# Fitting a minibinder to a helical surface of Cmr5

A binder for this site on Cmr5, a CRISPR type III-B/RAMP module-associated protein from Pseudomonadota, faced a problem of mixed chemistry. The target's helices placed leucine, isoleucine and methionine beside small glycine and alanine residues and among charged groups. Covering nonpolar surface is generally favorable, whereas stripping water from a charge is costly unless a polar partner replaces it.

All structures and binding outcomes described here were computed, and none was measured in an assay.

Target sequence: MKKRSRIRVPVTQGLKDIYAMDMHLPYQSACAGKFTVVAFARMAAAISVVRYALELGQTKTPEAIPILEAAIAVLQHVRQRGDEKEVWEITESERPAVLDGIQVAEQCIGTLSVSMLEQAAALLLQQVNSETAV

Starting minibinder, 74 residues: HHLFYFNLNEEVFLDIIEILSEYKKVLKDLPEDGKKIAVKIVGKVLKSKGGQMSKKTLKKFKKVYKAYKDRANA

Backbone model:
């Protein structure tokens, strides 16, 4: 018997615009020298959830994943520096990879469903929780 | 408050208004392209979801959008 799956609720334009806001505004604040740990967290979370949702959804644009991974790797350096030095910045050499990730994430989010975003977010939160648990 | 959004409801719109008010503080420091991007993004959210906000929340969001335009053009 075929298991009844949940009807896909597509990412609406409004939700797409919210995620774009959460990536672009933090990026612009970084370019202005006004980057904060909160802005970093919002940007990193948005890029990461799209990256994992594309994998869960078996994206038709697999070439997007390496670009998103490169952005995430740069953001890991940004986080490490912020944690160690209490300086939150995206350096000029780091900005191209991050911006490419933002633009690709923005392009791809319209191909996702809300369910894919929910599942990806749950995996990210589970990973954070298990890394902080004993 | 929220790092992830899945459904847009009144609580989410109020959260977004608060976040946008914080970024408003740095708008004058952005390069011209960055100011244009910020105004465009806020305007898109208002255009696409303004009809789902309560009257009170829509009024607040419109004020934020106007402030973005004013600061971007200053």
């Amino acid at each position: 018997m075929k298991k009844r799956s949940r009807i896909r609720v597509p990412v609406t334009q409004g939700l797409k615009d919210i995620y774009a806001m959460d990536m672009h505004l933090p990026y612009q604040s970084a370019c202005a020298g006004k980057f904060t740990v909160v802005a970093f967290a919002r940007m990193a979370a948005a890029i990461s959830v799209v990256r994992y949702a594309l994998e869960l959804g078996q994206t038709k644009t697999p070439e997007a994943i390496p670009i998103l991974e490169a952005a995430i790797a740069v953001l890991q350096h940004v986080r490490q520096r912020g944690d160690e030095k209490e300086v939150w910045e995206i350096t000029e050499s780091e900005r191209p990879a991050v911006l490419d990730g933002i633009q690709v994430a923005e392009q791809c989010i319209g191909t996702l469903s809300v369910s894919m975003l929910e599942q990806a977010a749950a995996l990210l939160l589970q990973q954070v929780n298990s890394e902080t648990a004993v | 408050h929220h790092l992830f959004y899945f459904n847009l409801n009144e609580e989410v719109f109020l959260d977004i208004i608060e976040i946008l008010s914080e970024y408003k503080k740095v708008l004058k420091d952005l390069p011209e392209d960055g100011k244009k991007i910020a105004v465009k993004i806020v305007g898109k959210v208002l255009k696409s979801k303004g009809g789902q906000m309560s009257k009170k929340t829509l009024k607040k969001f419109k004020k934020v959008y106007k402030a973005y335009k004013d600061r971007a053009n200053a």

Each trial introduced substitutions into the reference, the best binder up to that point, and was judged against it.

## Trial 1: Leu3Lys

Leu3Lys changed a residue in the binder's N-terminal loop that lay against target Ala41 and Arg42. The variant was predicted to bind worse and was set aside. Lys3 only grazed Arg42, suggesting that lost nonpolar contact and neighboring positive charges were unfavorable.

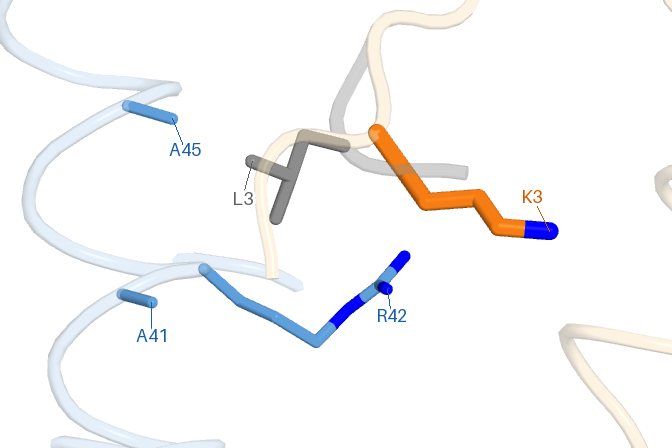
Leu3Lys beside target Ala41, Arg42 and Ala45, with the old side chain gray, the new one orange and target residues blue. Throughout, dashed lines are the polar contacts of just the one model drawn; a bond that most other predictions lack is treated as absent in the text.

## Trial 2: Leu30Lys + Lys49Thr

Leu30Lys + Lys49Thr replaced a loop leucine touching target Gln28 and a helix 2 lysine touching target Gly14. This form was expected to grip the target far less tightly and was discarded. No reliable bound arrangement emerged, and the loss could not be assigned to either substitution.

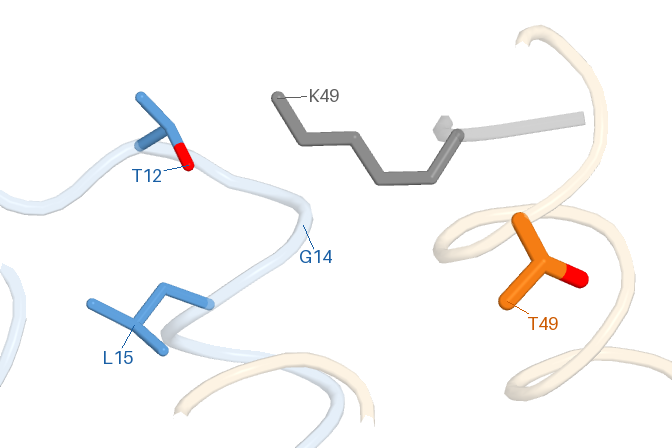
Lys49Thr, overlaid on the reference pose, near target Thr12, Gly14 and Leu15.

## Trial 3: Tyr23Asp

Tyr23Asp removed a helix 1 ring that covered target Leu25, Pro26 and Ser29. In its presence, predicted binding was greatly diminished, so tyrosine stayed. The variant could not be placed with confidence, but a short, charged aspartate was probably a poor cover for this largely nonpolar patch.

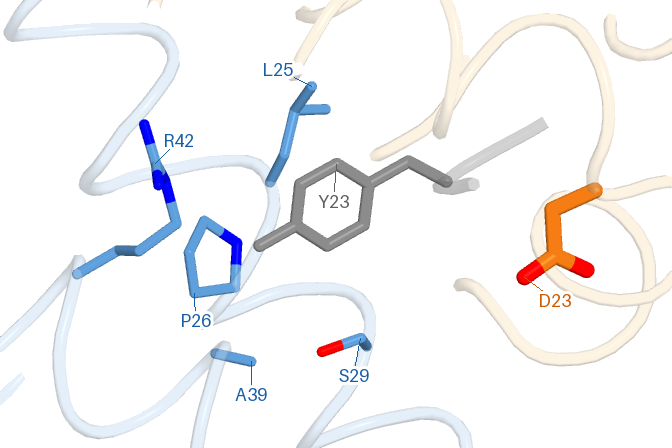
Tyr23Asp, overlaid on the reference pose, near target Leu25, Pro26 and Ser29.

## Trial 4: Leu30Pro

Leu30Pro altered only the loop residue resting on target Gln28. The variant was computed to bind far worse and was rejected. Its position on the target was uncertain. Proline restricts the backbone and may have distorted the loop while also removing leucine's contact.

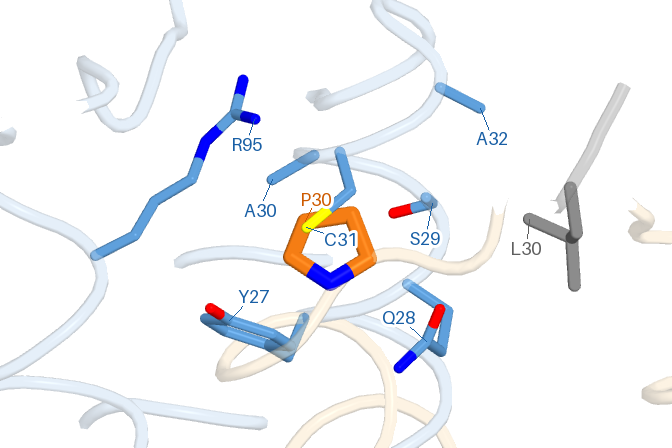
Leu30Pro, overlaid on the reference pose, near target Gln28, Ser29 and Cys31.

## Trial 5: Lys49Leu

Lys49Leu replaced the helix 2 lysine lying against target Gly14. This form was predicted to grip far more tightly and became the reference. Leu49 kept the Gly14 contact and reached target Ile18, while binder Ser48 gained contact with target Gln13. Glycine leaves a helix surface exposed, and leucine probably covered it and the nearby isoleucine without the cost of burying a charge.

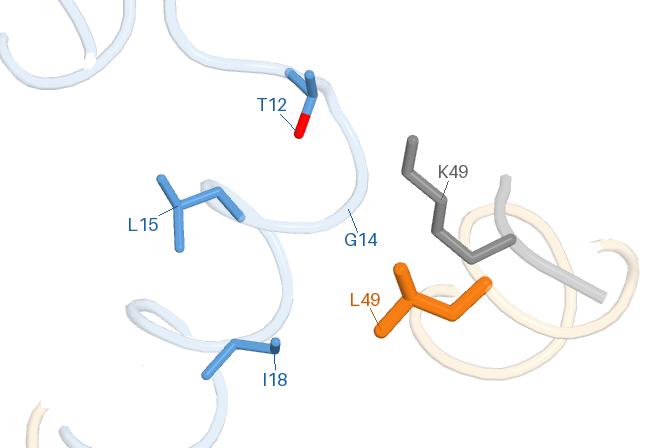
Lys49Leu beside target Gly14, Leu15 and Ile18.

## Trial 6: Phe4Ile

Phe4Ile removed a loop ring touching target Ala121 and Leu125. Modelled binding appeared essentially unaffected, and phenylalanine was retained. Ile4 met target Ala45, Val49 and Ala121, suggesting that this nonpolar region accepted a branched side chain about as readily as an aromatic one.

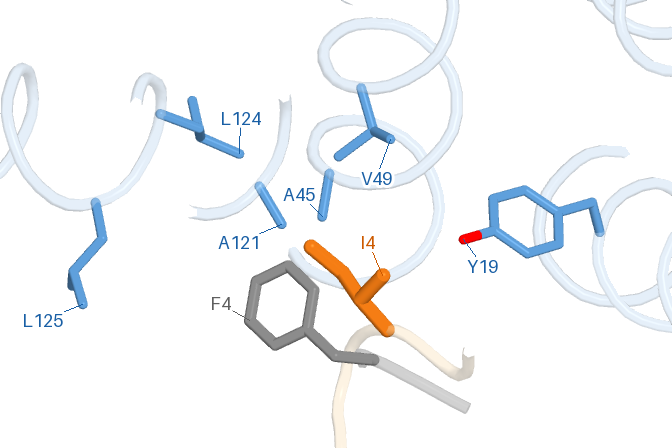
Phe4Ile among target Ala45, Val49, Ala121 and Leu125.

## Trial 7: Leu3Pro + Tyr23Arg

Leu3Pro + Tyr23Arg changed the loop leucine, now against target Ala45, and the helix 1 tyrosine over target Leu25, Pro26 and Ser29. The variant was predicted to bind far worse and was dropped. Pro3 made no persistent contact, and Arg23 kept only Leu25. Either loss of packing could have contributed.

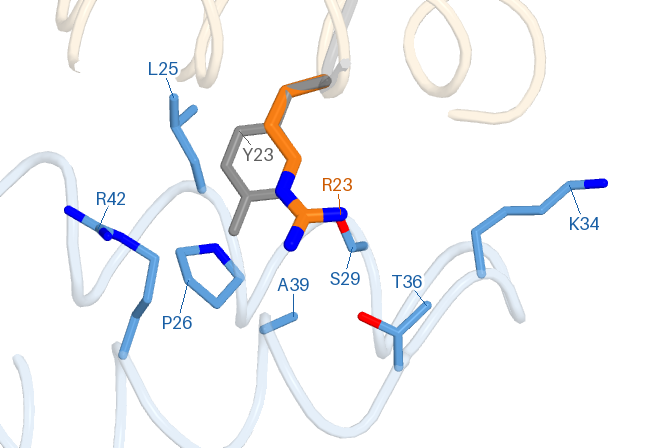
Tyr23Arg near target Leu25, Pro26, Ser29 and Arg42.

## Trial 8: Val26Trp

Val26Trp enlarged a helix 1 residue touching target Lys34. This form was expected to grip about as tightly, leaving the reference unchanged. Trp26 reached target Gln28 and Ser29 as well as Lys34, but covering these polar residues perhaps offered little hydrophobic gain.

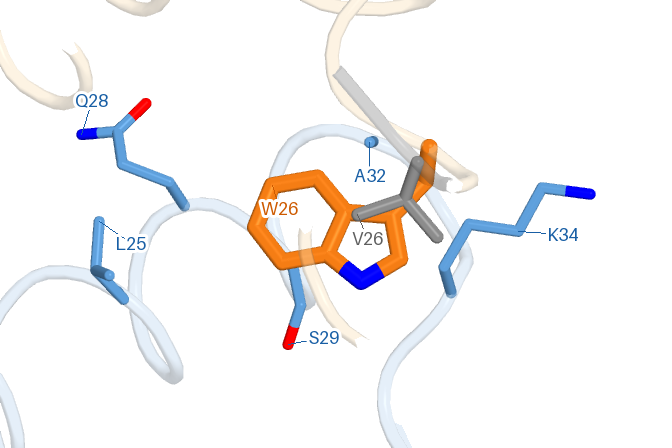
Val26Trp beside target Gln28, Ser29 and Lys34.

## Trial 9: Leu20Tyr + Ser48Tyr

Leu20Tyr + Ser48Tyr replaced a helix 1 leucine on target Met21 and a helix 2 serine that touched target Gln13 and hydrogen-bonded to target Asp17. Computed binding was sharply diminished, and neither was kept. Tyr20 still met Met21 and Tyr48 still met Gln13, but the hydrogen bond disappeared, as did binder Ile16's contact with Met21. Crowding by the rings, the missing bond or both may have been responsible.

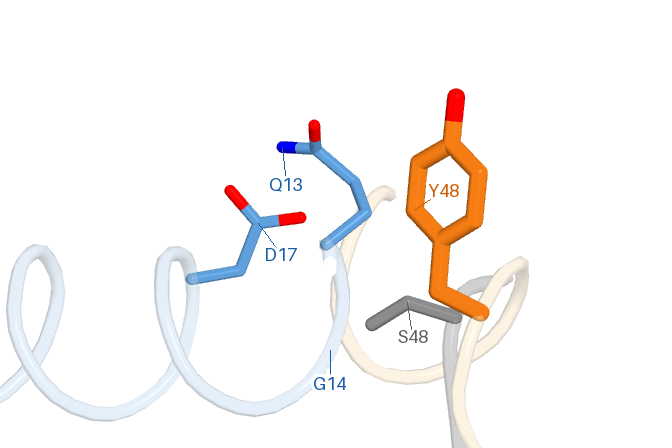
Ser48Tyr beside target Gln13, Gly14 and Asp17.

## Trial 10: Ile19Gln

Ile19Gln placed an amide where a helix 1 isoleucine leaned on target Arg42. The variant was predicted to bind much as before and was not adopted. Gln19 hydrogen-bonded to Arg42, which also formed a salt bridge with binder Asp15. These interactions may only have repaid the cost of displacing water from the polar groups.

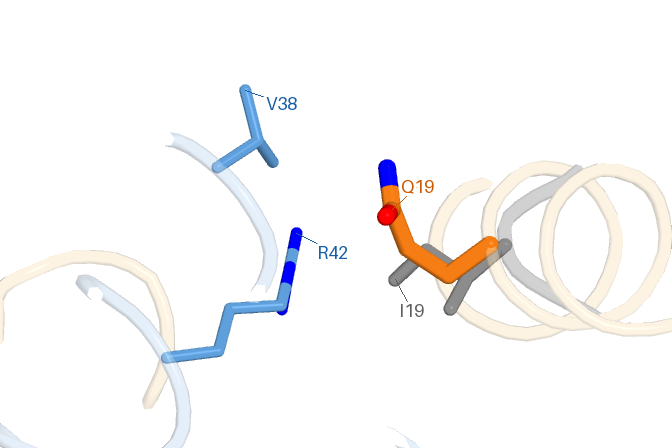
Ile19Gln beside target Val38 and Arg42.

## Trial 11: Glu32Lys + Ala38Val

Glu32Lys + Ala38Val altered helix 2, where the glutamate had no lasting target contact and the alanine merely brushed target Leu25. The modelled grip was about as tight, so the reference stood. Lys32 remained unengaged, while Val38 settled against target Leu25 and Gln28. The added packing brought no evident net benefit in this pair.

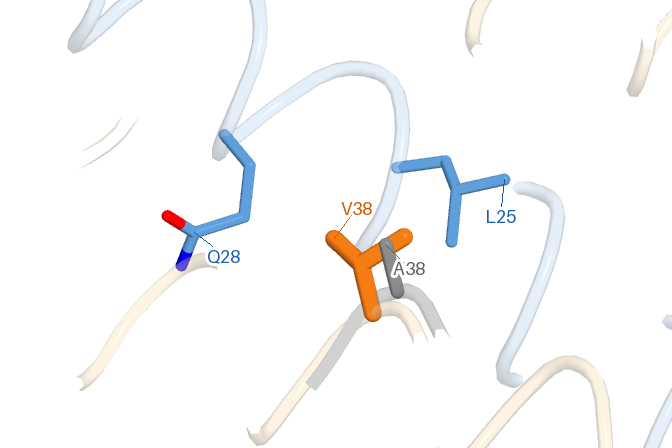
Ala38Val beside target Leu25 and Gln28.

## Trial 12: Ile41Leu

Ile41Leu moved the branch point of a helix 2 side chain contacting target Met21, His24 and Leu25. Predicted binding appeared largely unaffected, and isoleucine stayed. Leu41 preserved those contacts and added target Ala20, so the isomers probably filled the space comparably.

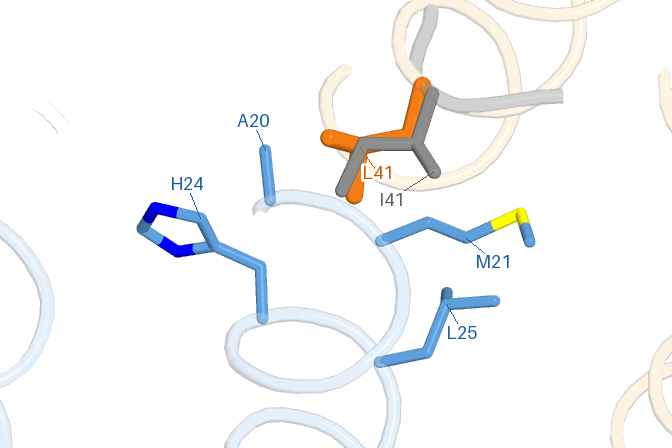
Ile41Leu against target Ala20, Met21, His24 and Leu25.

## Trial 13: Arg71Ile

Arg71Ile changed a helix 3 residue that had no stable contact with the target. The variant was computed to bind better and became the reference. Ile71 did not engage the target either. Binder His2 gained a backbone hydrogen bond to target Arg42, and binder Phe4 reached target Ala45 and Val49, but the same shifts had accompanied trial 9. The contacts therefore did not explain the gain.

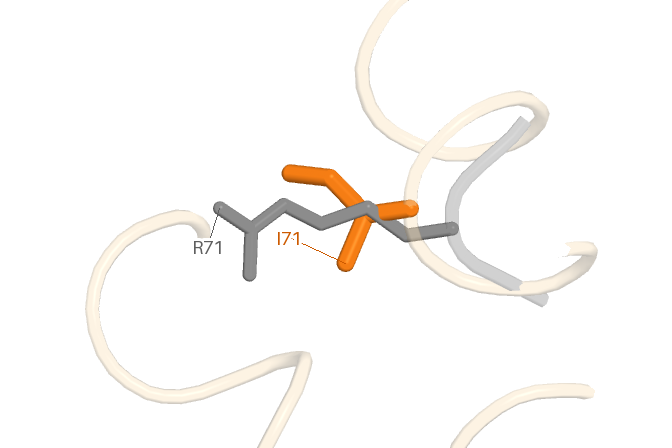
Arg71Ile, with no target residue close enough to be drawn.

## Trial 14: Ile19Met

Ile19Met lengthened the helix 1 side chain beside target Arg42. This form was predicted to grip less tightly and was set aside. Met19 touched target Met21 as well as Arg42, while binder Ile37 lost contact with target Gln28. Flexibility alone seemed an unlikely cause, since glutamine had been tolerated, but methionine may have lacked a compensating hydrogen bond.

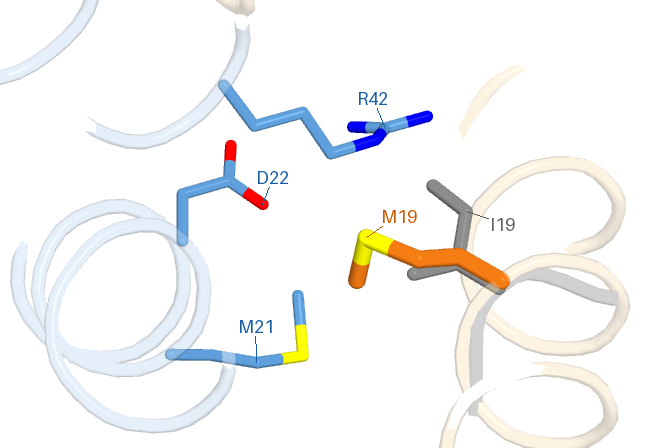
Ile19Met near target Met21, Asp22 and Arg42.

## Trial 15: Leu30Phe + Val45Leu

Leu30Phe + Val45Leu enlarged the loop residue on target Gln28 and a helix 2 residue on target Asp17. In their presence, modelled binding appeared enhanced, and both entered the reference. Phe30 added target Ser29, and Leu45 added target Ile18 and Met21. Binder His2 also exchanged its backbone hydrogen bond to target Arg42 for a hydrogen bond to target Asp22. Fuller packing plausibly helped, although neither substitution was tested alone.

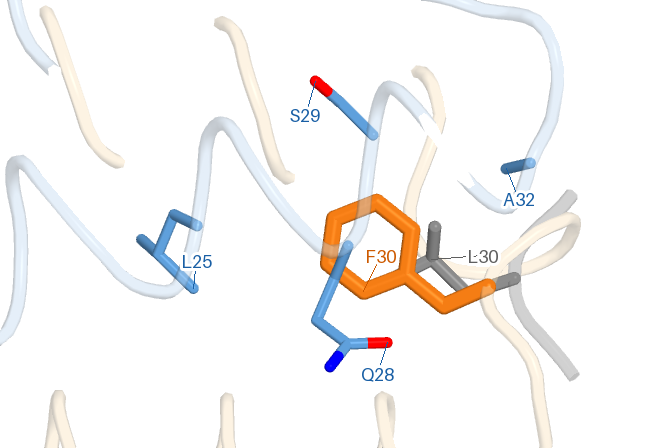
Leu30Phe near target Leu25, Gln28, Ser29 and Ala32.

## Trial 16: Ile41Ser + Leu45Tyr

Ile41Ser + Leu45Tyr changed helix 2, where the isoleucine touched target Met21, His24 and Leu25 and the leucine touched target Asp17, Ile18 and Met21. The variant was expected to bind worse and was rejected. Ser41 retained only Met21, and Tyr45 lost Asp17. Serine may have been too small and polar, or tyrosine too bulky.

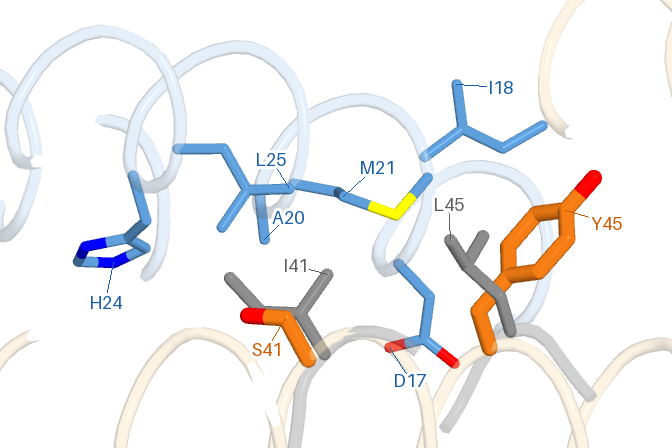
Ile41Ser + Leu45Tyr along target Asp17, Ile18, Met21, His24 and Leu25.

## Trial 17: Leu20Ile + Lys44Tyr

Leu20Ile + Lys44Tyr replaced the helix 1 leucine on target Met21 and a helix 2 lysine that scarcely reached target Asp17. This form was predicted to grip about as tightly and was not carried forward. Ile20 kept Met21, and Tyr44 remained marginal, consistent with a conservative exchange paired with a peripheral one.

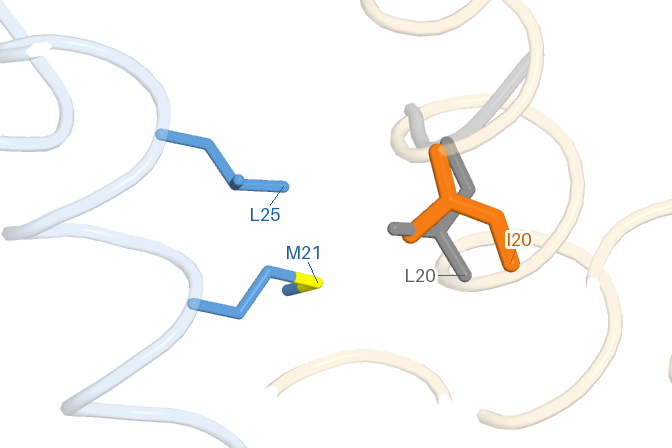
Leu20Ile beside target Met21 and Leu25.

## The resulting design and the target's preferences

The best design carried Leu30Phe + Val45Leu + Lys49Leu + Arg71Ile. It was predicted to bind far better than the starting binder, with a confidently modelled interface.

Final sequence: HHLFYFNLNEEVFLDIIEILSEYKKVLKDFPEDGKKIAVKIVGKLLKSLGGQMSKKTLKKFKKVYKAYKDIANA

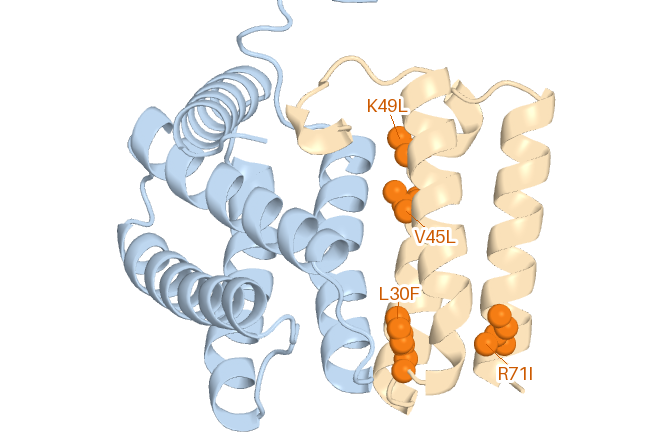
The final complex, with the target pale blue, the binder pale orange and side chains differing from the start as orange spheres.

The predictions favored nonpolar coverage of the target helix from Gly14 to Ser29. The clearest evidence supported leucine at binder position 49, over target Gly14 and Ile18, and tyrosine at position 23, over target Leu25, Pro26 and Ser29. Between them, aliphatic residues at binder positions 16, 20, 41 and 45 surrounded target Met21. Binder Phe30 and Leu45 were favored as a pair, and Ile71 for reasons that remained unclear.

In the binder's N-terminal loop, the predictions supported leucine at position 3 and either phenylalanine or isoleucine at position 4, while Phe6, never varied, lay against target Leu117 and Ala121. Binder Ser48 supplied a polar partner for target Asp17, and position 19 accepted isoleucine or glutamine beside target Arg42.

The predictions argued against lysine at binder position 3, methionine at 19, aspartate at 23 and proline at 30. Paired substitutions also cast doubt on Pro3 with Arg23, Lys30 with Thr49, Tyr20 with Tyr48, and Ser41 with Tyr45. Added contacts alone were an unreliable guide to stronger predicted binding.